The surface covered by this binder lies on a protein-tyrosine-phosphatase from the PVC group of bacteria. It runs from a helix bearing an exposed aspartate, across a strand and a proline-containing loop, to another helix that offers tyrosine, arginine and asparagine.

The target sequence is: MVPLILFVCSGNTCRSPMAEALFRLALRPGAPWRAASAGLAAHAGGRACAEAVQAVAEAGGDLKGHSSQPVTEALLREAYAVIAMTPAQADQLIQRFPSVRDRLFLLRAFDPSSPLHAAVDDPFCGSIADYRRCRDLICEALPGLLTYLDRNAGETARSP

The starting design, a helical minibinder of 69 residues, is: EEEEEEEEEEEEIEKEFEDKTLDELQELAQELRAAVSSGDASPRAERRWFVAIRRLNRLLILAARAARQ

Predicted starting complex, target first:
């Protein structure tokens, strides 16, 4: 089974879908990862925000087929790693699902260029420029995340 | 044996890092990531980076929780 990387935000229509699509775009051919996203306060079946779709498309990704989903215990158990967009969301995940603690990461922790900015700010109700900033913050963290996953899990993936 | 040695090394590194502040860990993680990304890093440097990232992540979450109270 290809290990799952689960991106989590609140509504699963803006930040975590963008992270999911951009992560997929950044994968090298043959990479042993698959991606999904979910929301702590999401309803099933919602579309990604139009501005999120546009910002991702500009980077070469595709969000048009996204359908929102709530975070569930089953998704969290399936996930090899759970990536939160903000420290508050990470804290909520731990409160509701304590078993996730050791597999939960903040996306921005993988880009330490701004130690005081540990969150991808919510672009909701913002302009396309706000969504582009969100995209760029995600993209800046992805190389560190991928390096971490490839080097750390490469040891683990060879075990089974 | 190899897996057991890696666990022992990580515990040693975790003890080394337990007293570091958030700022110290951030700076260390930047240095270690640069080395790992270059492809010249030793296996120990990679393990130090893994531990630094995990600890940094935990401290950032704890700081956010404290700020909410």
């Amino acid at each position: 089974m290809v290990p799952l990387i689960l991106f989590v935000c609140s509504g699963n229509t803006c930040r975590s879908p963008m992270a999911e699509a951009l992560f997929r775009l950044a994968l090298r051919p043959g990479a042993p990862w698959r991606a999904a996203s979910a929301g702590l306060a999401a309803h099933a079946g919602g579309r990604a925000c139009a501005e999120a779709v546009q910002a991702v498309a500009e980077a070469g990704g595709d969000l048009k087929g996204h359908s929102s989903q709530p975070v569930t215990e089953a998704l969290l158990r399936e996930a090899y790693a759970v990536i939160a967009m903000t420290p508050a969301q990470a804290d909520q995940l731990i409160q509701r699902f304590p078993s996730v603690r050791d597999r939960l990461f903040l996306l921005r922790a993988f880009d330490p260029s701004s130690p005081l900015h540990a969150a991808v700010d919510d672009p909701f109700c913002g302009s396309i420029a706000d969504y582009r900033r969100c995209r760029d913050l995600i993209c800046e963290a992805l190389p560190g995340l991928l390096t971490y996953l490839d080097r750390n899990a490469g040891e683990t993936a060879r075990s089974p | 044996e190899e897996e057991e040695e890696e666990e022992e090394e990580e515990e040693e590194i975790e003890k080394e890092f337990e007293d570091k502040t958030l700022d110290e860990l951030q700076e260390l993680a930047q240095e270690l990531r640069a080395a790992v990304s270059s492809g010249d890093a030793s296996p120990r440097a990679e393990r130090r980076w893994f531990v630094a990232i995990r600890r940094l992540n935990r401290l950032l979450i704890l700081a956010a929780r404290a700020a909410r109270q």

Every structure and binding outcome here is computed, and nothing is measured. Each variant is made from the best design so far, the incumbent, and compared with it. Substitutions are always in the binder, and residues numbered above 69 always belong to the target.

## Variant 1

How would you rate Gln30Arg/Ile53Leu/Arg65Lys for binding? Harmful, the prediction says. In the incumbent, Gln30 rests on target Pro112, Ile53 lies against Phe110 and Tyr148, and Arg65 forms a salt bridge with Asp91. The variant cannot be placed reliably on the target, so we cannot tell which contact suffers.

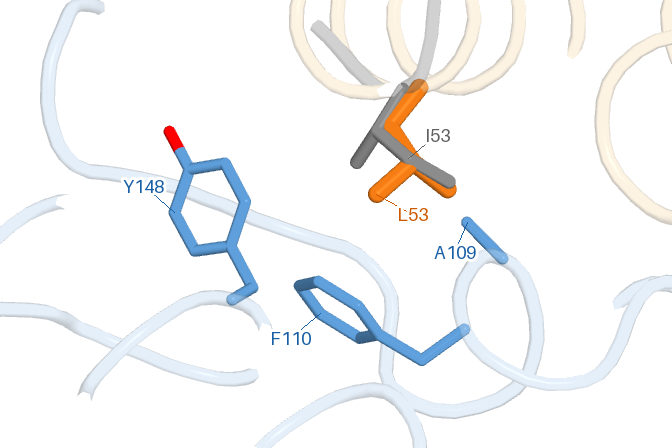
Ile53Leu beside target Ala109, Phe110 and Tyr148, with the old side chain gray, the new one orange and the target's residues blue. Only one of the repeated predictions is pictured each time, with dashes for its possible hydrogen bonds; a bond that most other predictions lack is treated as absent in the text.

## Variant 2

With Ile53Leu/Leu60Tyr/Arg65His, would the complex be more or less stable? Less stable, as modelled, and its arrangement is uncertain. Tyrosine may be too bulky where Leu60 meets target Leu106 and Ala118, and a short, mostly neutral histidine may replace Arg65 poorly at Asp91.

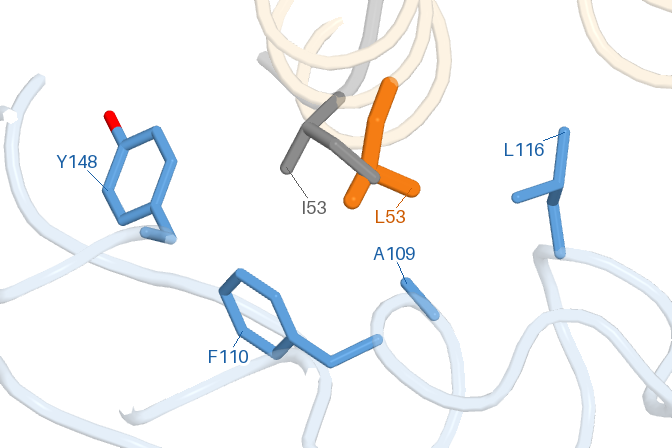
Ile53Leu among target Ala109, Phe110, Leu116 and Tyr148.

## Variant 3

Is Gln26Glu/Gly39Leu/Ile61Phe good or bad news? Bad: predicted binding suffers, and no dependable binding geometry emerges. In the incumbent, Gln26 hydrogen-bonds to the backbone of target Pro112, loop residue Gly39 grazes Arg151, and Ile61 fits among Ala90, Asp91, Ile94 and Leu106. Glutamate cannot donate a hydrogen bond as glutamine does, which is one possible cause.

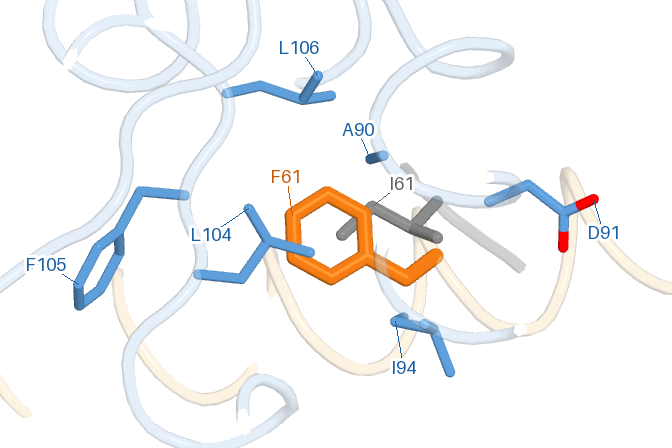
Ile61Phe with target Ala90, Asp91, Ile94 and Leu106.

## Variant 4

How does Gln26Leu/Leu56Lys/Asn57Lys change affinity? It lowers predicted affinity sharply, leaving the binder's position unresolved. Leu56 only brushes target Ala109, but Asn57 hydrogen-bonds to the backbone of Leu104 and Leu106, as Gln26 does to that of Pro112. Losing both amides plausibly removes two anchors.

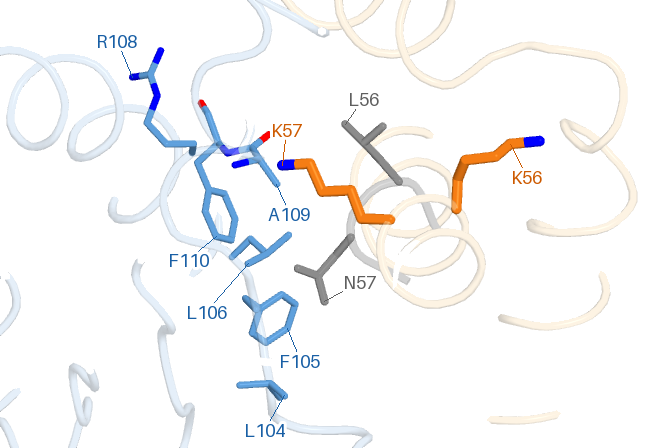
Asn57Lys and Leu56Lys, laid onto the earlier design's pose, near target Leu104, Phe105, Leu106 and Ala109.

## Variant 5

Would the binder do better or worse after Arg54His/Asn57Tyr/Arg68Leu? Far worse, by prediction, with no trustworthy complex to inspect. Arg54 has only glancing contacts in the incumbent. Likelier causes are the loss of the compact Asn57 amide at the target's strand and of the Arg68 salt bridge to Asp91.

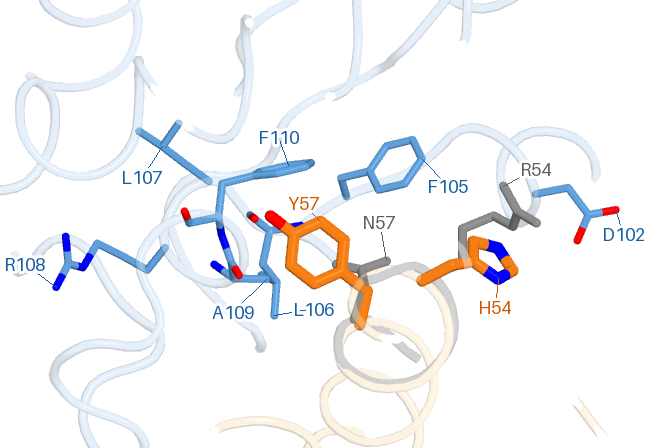
Asn57Tyr and Arg54His, laid onto the earlier design's pose, near target Phe105, Leu106 and Phe110.

## Variant 6

What rating would you give Val36Pro/Leu60Tyr/Arg65Tyr? Harmful to predicted binding, with the new contacts unclear. Proline may distort the binder's second helix, where the Val36 backbone hydrogen-bonds to target Arg151. The tyrosines add bulk near Leu106 and remove a positive charge from beside Asp91.

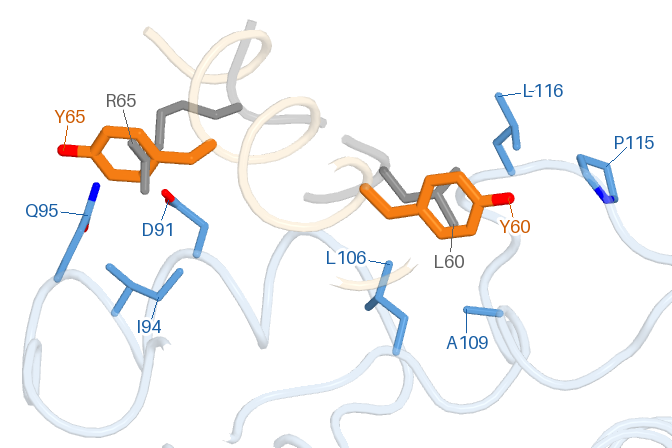
Leu60Tyr and Arg65Tyr with target Asp91, Ile94, Leu106 and Ala109.

## Variant 7

Would Gln30Arg/Arg33Phe/Phe50Ile make the complex more or less stable? Far more stable, as computed, and this variant becomes the incumbent. Arg33 hydrogen-bonds to the backbone of target Phe110, whereas Phe33 lies across Pro143, Gly144 and Thr147. Glycine's lack of a side chain plausibly leaves room for a flat ring on that helix.

Arg30 keeps the Pro112 contact, and Ile50 touches Tyr148 and Arg151 more lightly than Phe50. Binder Arg54 now reaches Tyr148 and Asn152, and Leu60 gains Ala109, although Ile61 loses Ile94. With three simultaneous substitutions, none can take the credit alone.

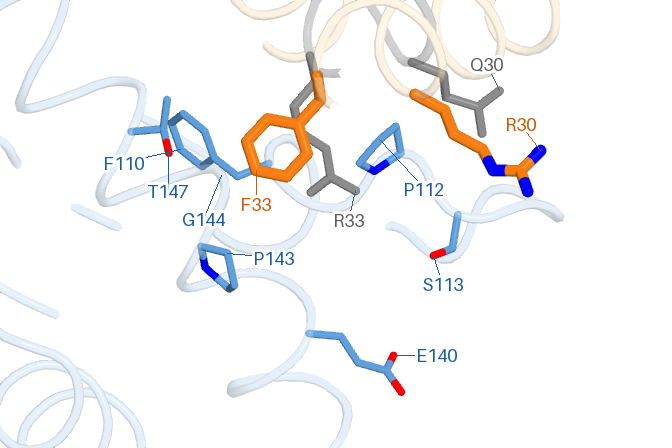
Arg33Phe and Gln30Arg with target Phe110, Pro112, Pro143, Gly144 and Thr147.

## Variant 8

Is Glu6Ile good or bad news? Good: predicted binding rises, and the substitution is carried forward. Neither side chain, on the binder's first helix, makes a lasting target contact. Glu6 lies near target Glu155 in the starting design, so relief of repulsion is possible, but the contacts do not establish it.

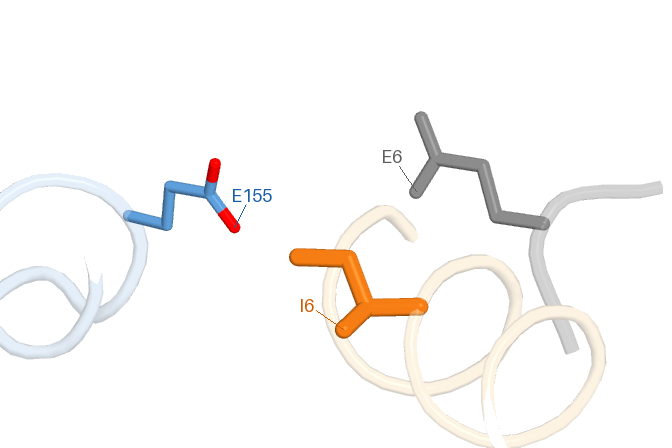
Glu6Ile and target Glu155, with the old binder laid onto the new pose.

## Variant 9

What does Leu22Ile do to affinity? It leaves predicted affinity about the same and is not kept. Ile22 skims target Leu116, where Leu22 has no persistent contact, while binder Gln26 loses its hydrogen bond to the Pro112 backbone.

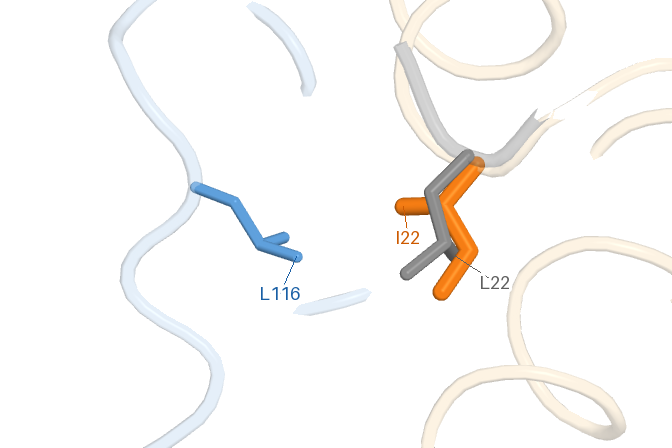
Leu22Ile beside target Leu116.

## Variant 10

Would binding be better or worse after Glu1Asn/Ser37Gln/Ala64Gly? Better, as modelled, and all three enter the incumbent. Position 1 still has no stable contact, Gln37 just reaches target Pro143, and Gly64 retains little of alanine's contact with Pro87. Binder Arg68 now leans on Ala88, perhaps because glycine allows a closer approach, though the substitutions are not tested separately.

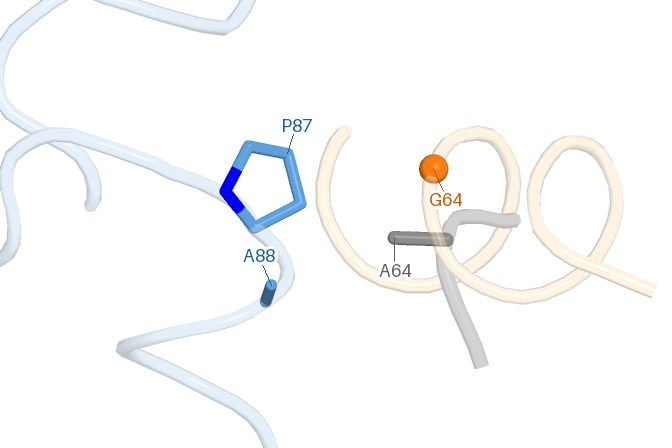
Ala64Gly beside target Pro87 and Ala88.

## Variant 11

How does Arg54Ile rate as a modification? Harmful, by prediction. Both side chains lie against target Tyr148, but only arginine hydrogen-bonds to Tyr148 and Asn152. This single substitution suggests that the polar tip supplies something hydrophobic contact alone cannot.

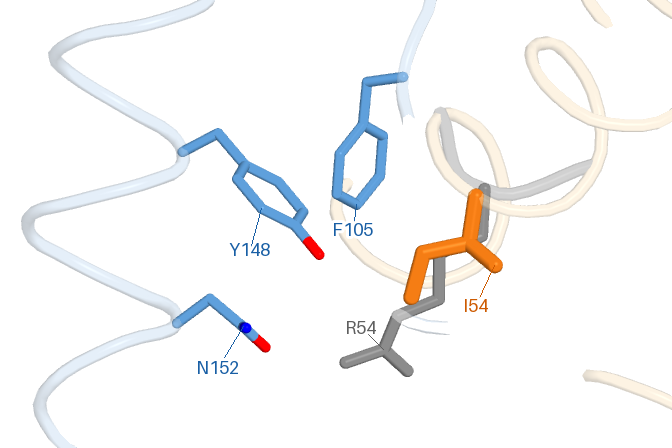
Arg54Ile with target Phe105, Tyr148 and Asn152.

## Variant 12

If Phe33Glu/Pro43Phe/Glu46Arg goes in, is the complex more or less stable? Far less stable in the prediction, which gives no reliable placement. Pro43 has no regular target contact to lose. However, a charge replaces the ring covering target Pro143, Gly144 and Thr147, and reversing Glu46 could turn its salt bridge with Arg151 into repulsion.

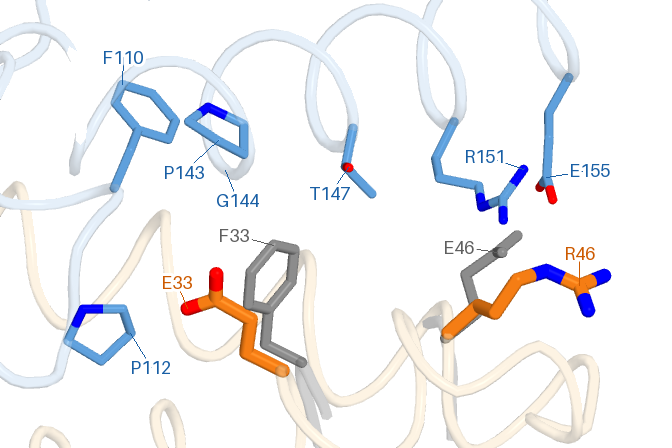
Phe33Glu and Glu46Arg with target Pro143, Gly144, Thr147 and Arg151.

## Variant 13

What sort of news is Arg47Glu for binding? Bad news, as computed. Arg47 sits near the like charge of target Arg158, so an acid might seem attractive, yet Glu47 finds no steady partner. The contacts do not explain the loss.

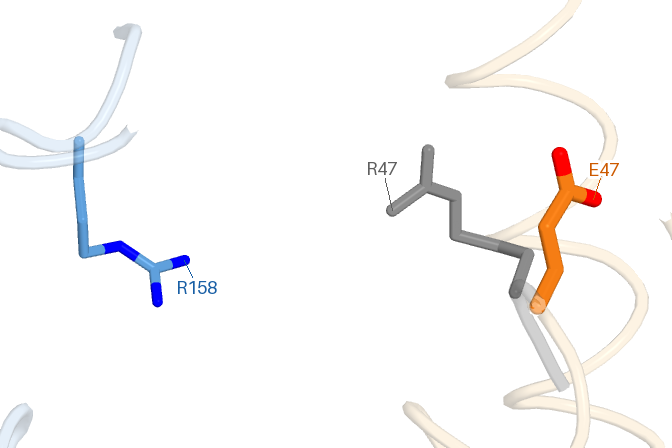
Arg47Glu with target Arg158.

## Variant 14

How does affinity respond to Leu22Trp/Phe33Ile/Arg68Tyr? It is predicted to fall steeply. Ile33 loses the ring's contacts with target Pro143, Gly144 and Thr147, and binder Trp49 loses Gly144. Tyr68 keeps Ala88 but gives up the Asp91 salt bridge. Trp22 adds Pro115 and a hydrogen bond to the Ser114 backbone to the Leu116 contact that Leu22 now makes, but these and other gains apparently cannot compensate.

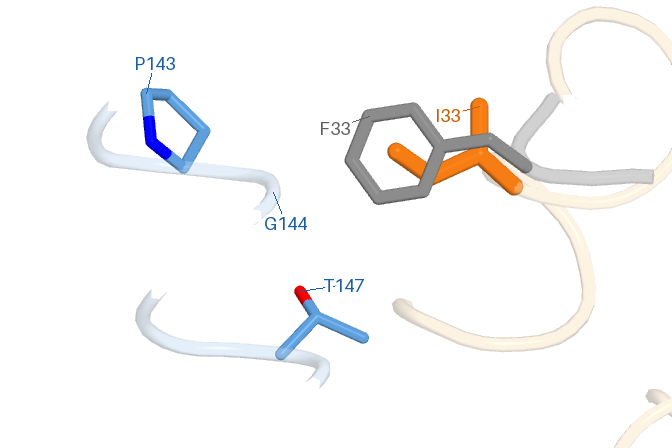
Phe33Ile with target Pro143, Gly144 and Thr147.

## Variant 15

Does the binder hold better or worse with Arg30Lys/Ile53Ala/Arg65Lys? Worse, according to the prediction. Lys30 scarcely reaches target Pro112, Ala53 keeps Tyr148 but loses Phe110, and Lys65 touches Asp91 without the salt bridge. Binder Asn57 also loses its bond to the Leu104 backbone. Even swaps that preserve charge may cost contacts.

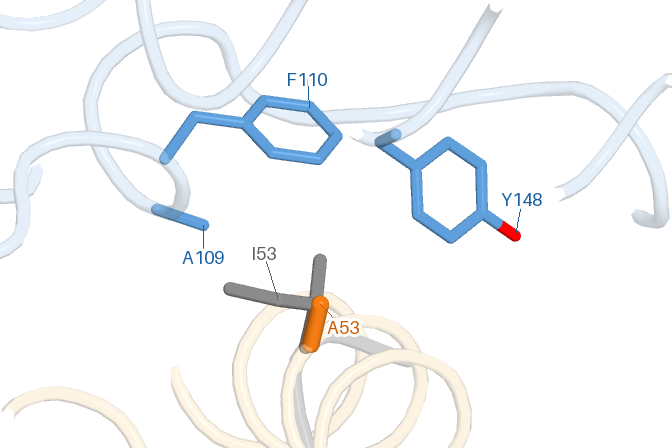
Ile53Ala with target Ala109, Phe110 and Tyr148.

## Variant 16

How would you judge Arg47Pro? Harmful to modelled binding. Like glutamate, proline removes the positive charge near target Arg158 and makes no lasting contact. Proline can disturb a helix, but both replacements lose, so arginine may have a role that the contacts do not reveal.

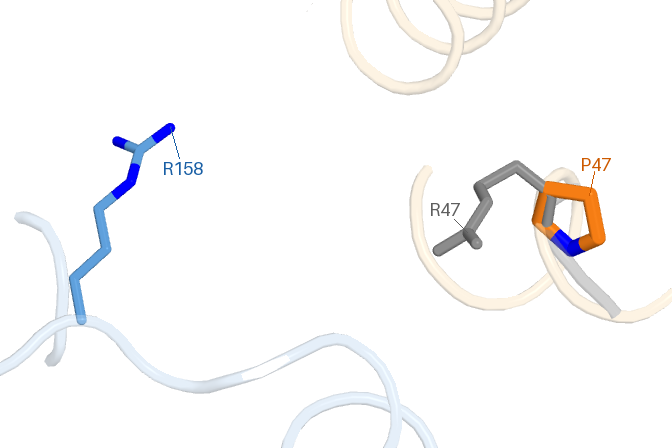
Arg47Pro with target Arg158.

## Variant 17

Would the complex gain or lose stability with Trp49Phe/Ile50Phe/Ile61Tyr? It is predicted to lose a great deal. Trp49 spans target Gly144, Thr147 and Tyr148, while the smaller Phe49 holds only Thr147. Phe50 reaches Asn152 as binder Arg54 loses its hydrogen bond there, which suggests competition for space. Tyr61 gains a hydrogen bond to Asp91 but leaves Leu106.

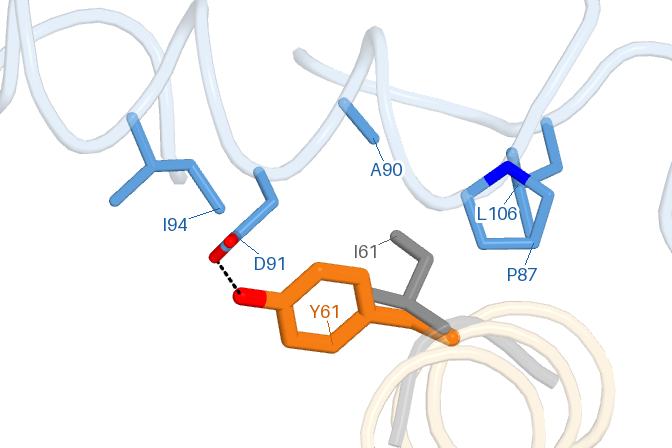
Ile61Tyr with target Ala90, Asp91 and Leu106.

## Variant 18

Is Ala29Glu/Pro43Leu/Glu46Pro welcome or unwelcome news? Unwelcome: expected binding weakens. Position 29 still grazes target Pro112, and position 43 still lacks a firm contact. Pro46 forfeits the Arg151 salt bridge and binder Phe33 slips off Pro143, either of which could contribute.

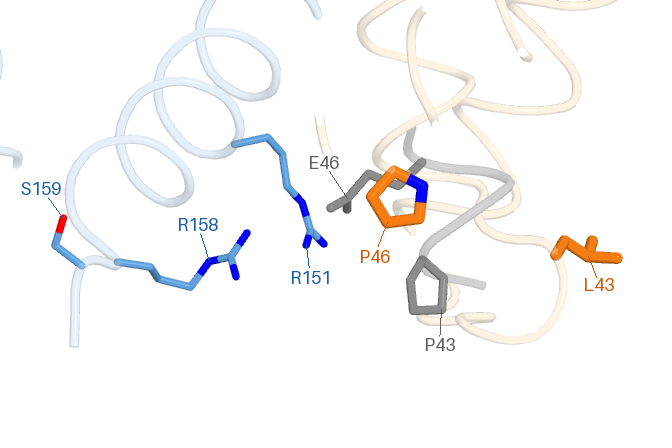
Glu46Pro and Pro43Leu with target Arg151, Arg158 and Ser159.

## Variant 19

How does Gln26Met/Glu46Tyr/Arg68His change affinity? It lowers computed affinity greatly. Met26 trades target Pro112 and Leu116 for Pro115, losing the backbone hydrogen bond. Tyr46 rests against Arg151 without a salt bridge, and His68 loses Asp91 and hardly meets Ala88. The combined loss of polar anchors is the likely cause.

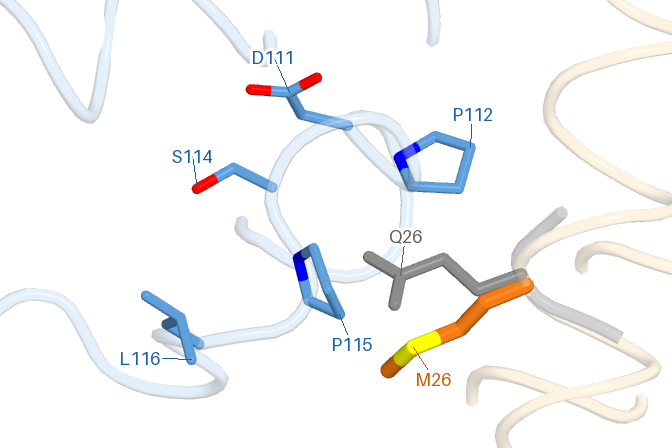
Gln26Met with target Pro112, Pro115 and Leu116.

## What the target asks of a binder

The best design is variant 10, which carries Glu1Asn/Glu6Ile/Gln30Arg/Arg33Phe/Ser37Gln/Phe50Ile/Ala64Gly. Its interface is confidently modelled, and it is predicted to bind far better than the start.

Its sequence is: NEEEEIEEEEEEIEKEFEDKTLDELQELARELFAAVQSGDASPRAERRWIVAIRRLNRLLILAGRAARQ

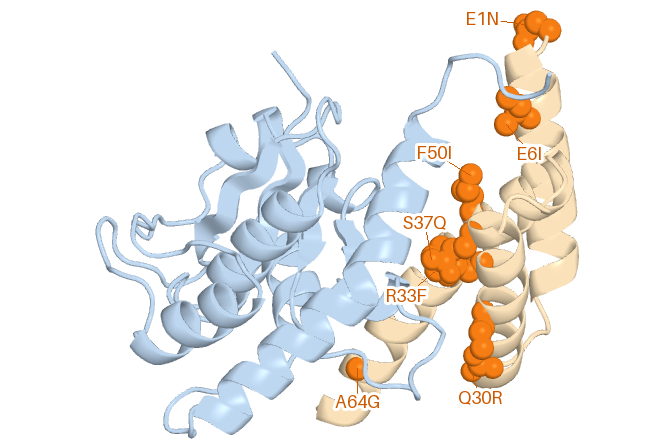
The whole final complex, with the target pale blue, the binder pale orange and side chains that differ from the start as orange spheres.

The predictions favor a hydrophobic center on the binder's second and third helices. Aromatic Phe33 and Trp49 cover the target helix around Gly144, Ile50 and Ile53 meet Tyr148, and Leu60 and Ile61 extend the contact to Ala109 and Leu106.

Around that center, they favor matched polar groups: amides at binder positions 26 and 57 for the target's backbone, arginine at 54 for Tyr148 and Asn152, an acid at 46 for Arg151, and arginines at 65 and 68 for Asp91. Single substitutions support keeping Arg54, Arg47 and Ile6, while the other preferences are inferred from grouped changes.

The predictions disfavor variants that shrink the central side chains, put proline into the helices, or exchange salt bridges and hydrogen bonds for packing alone.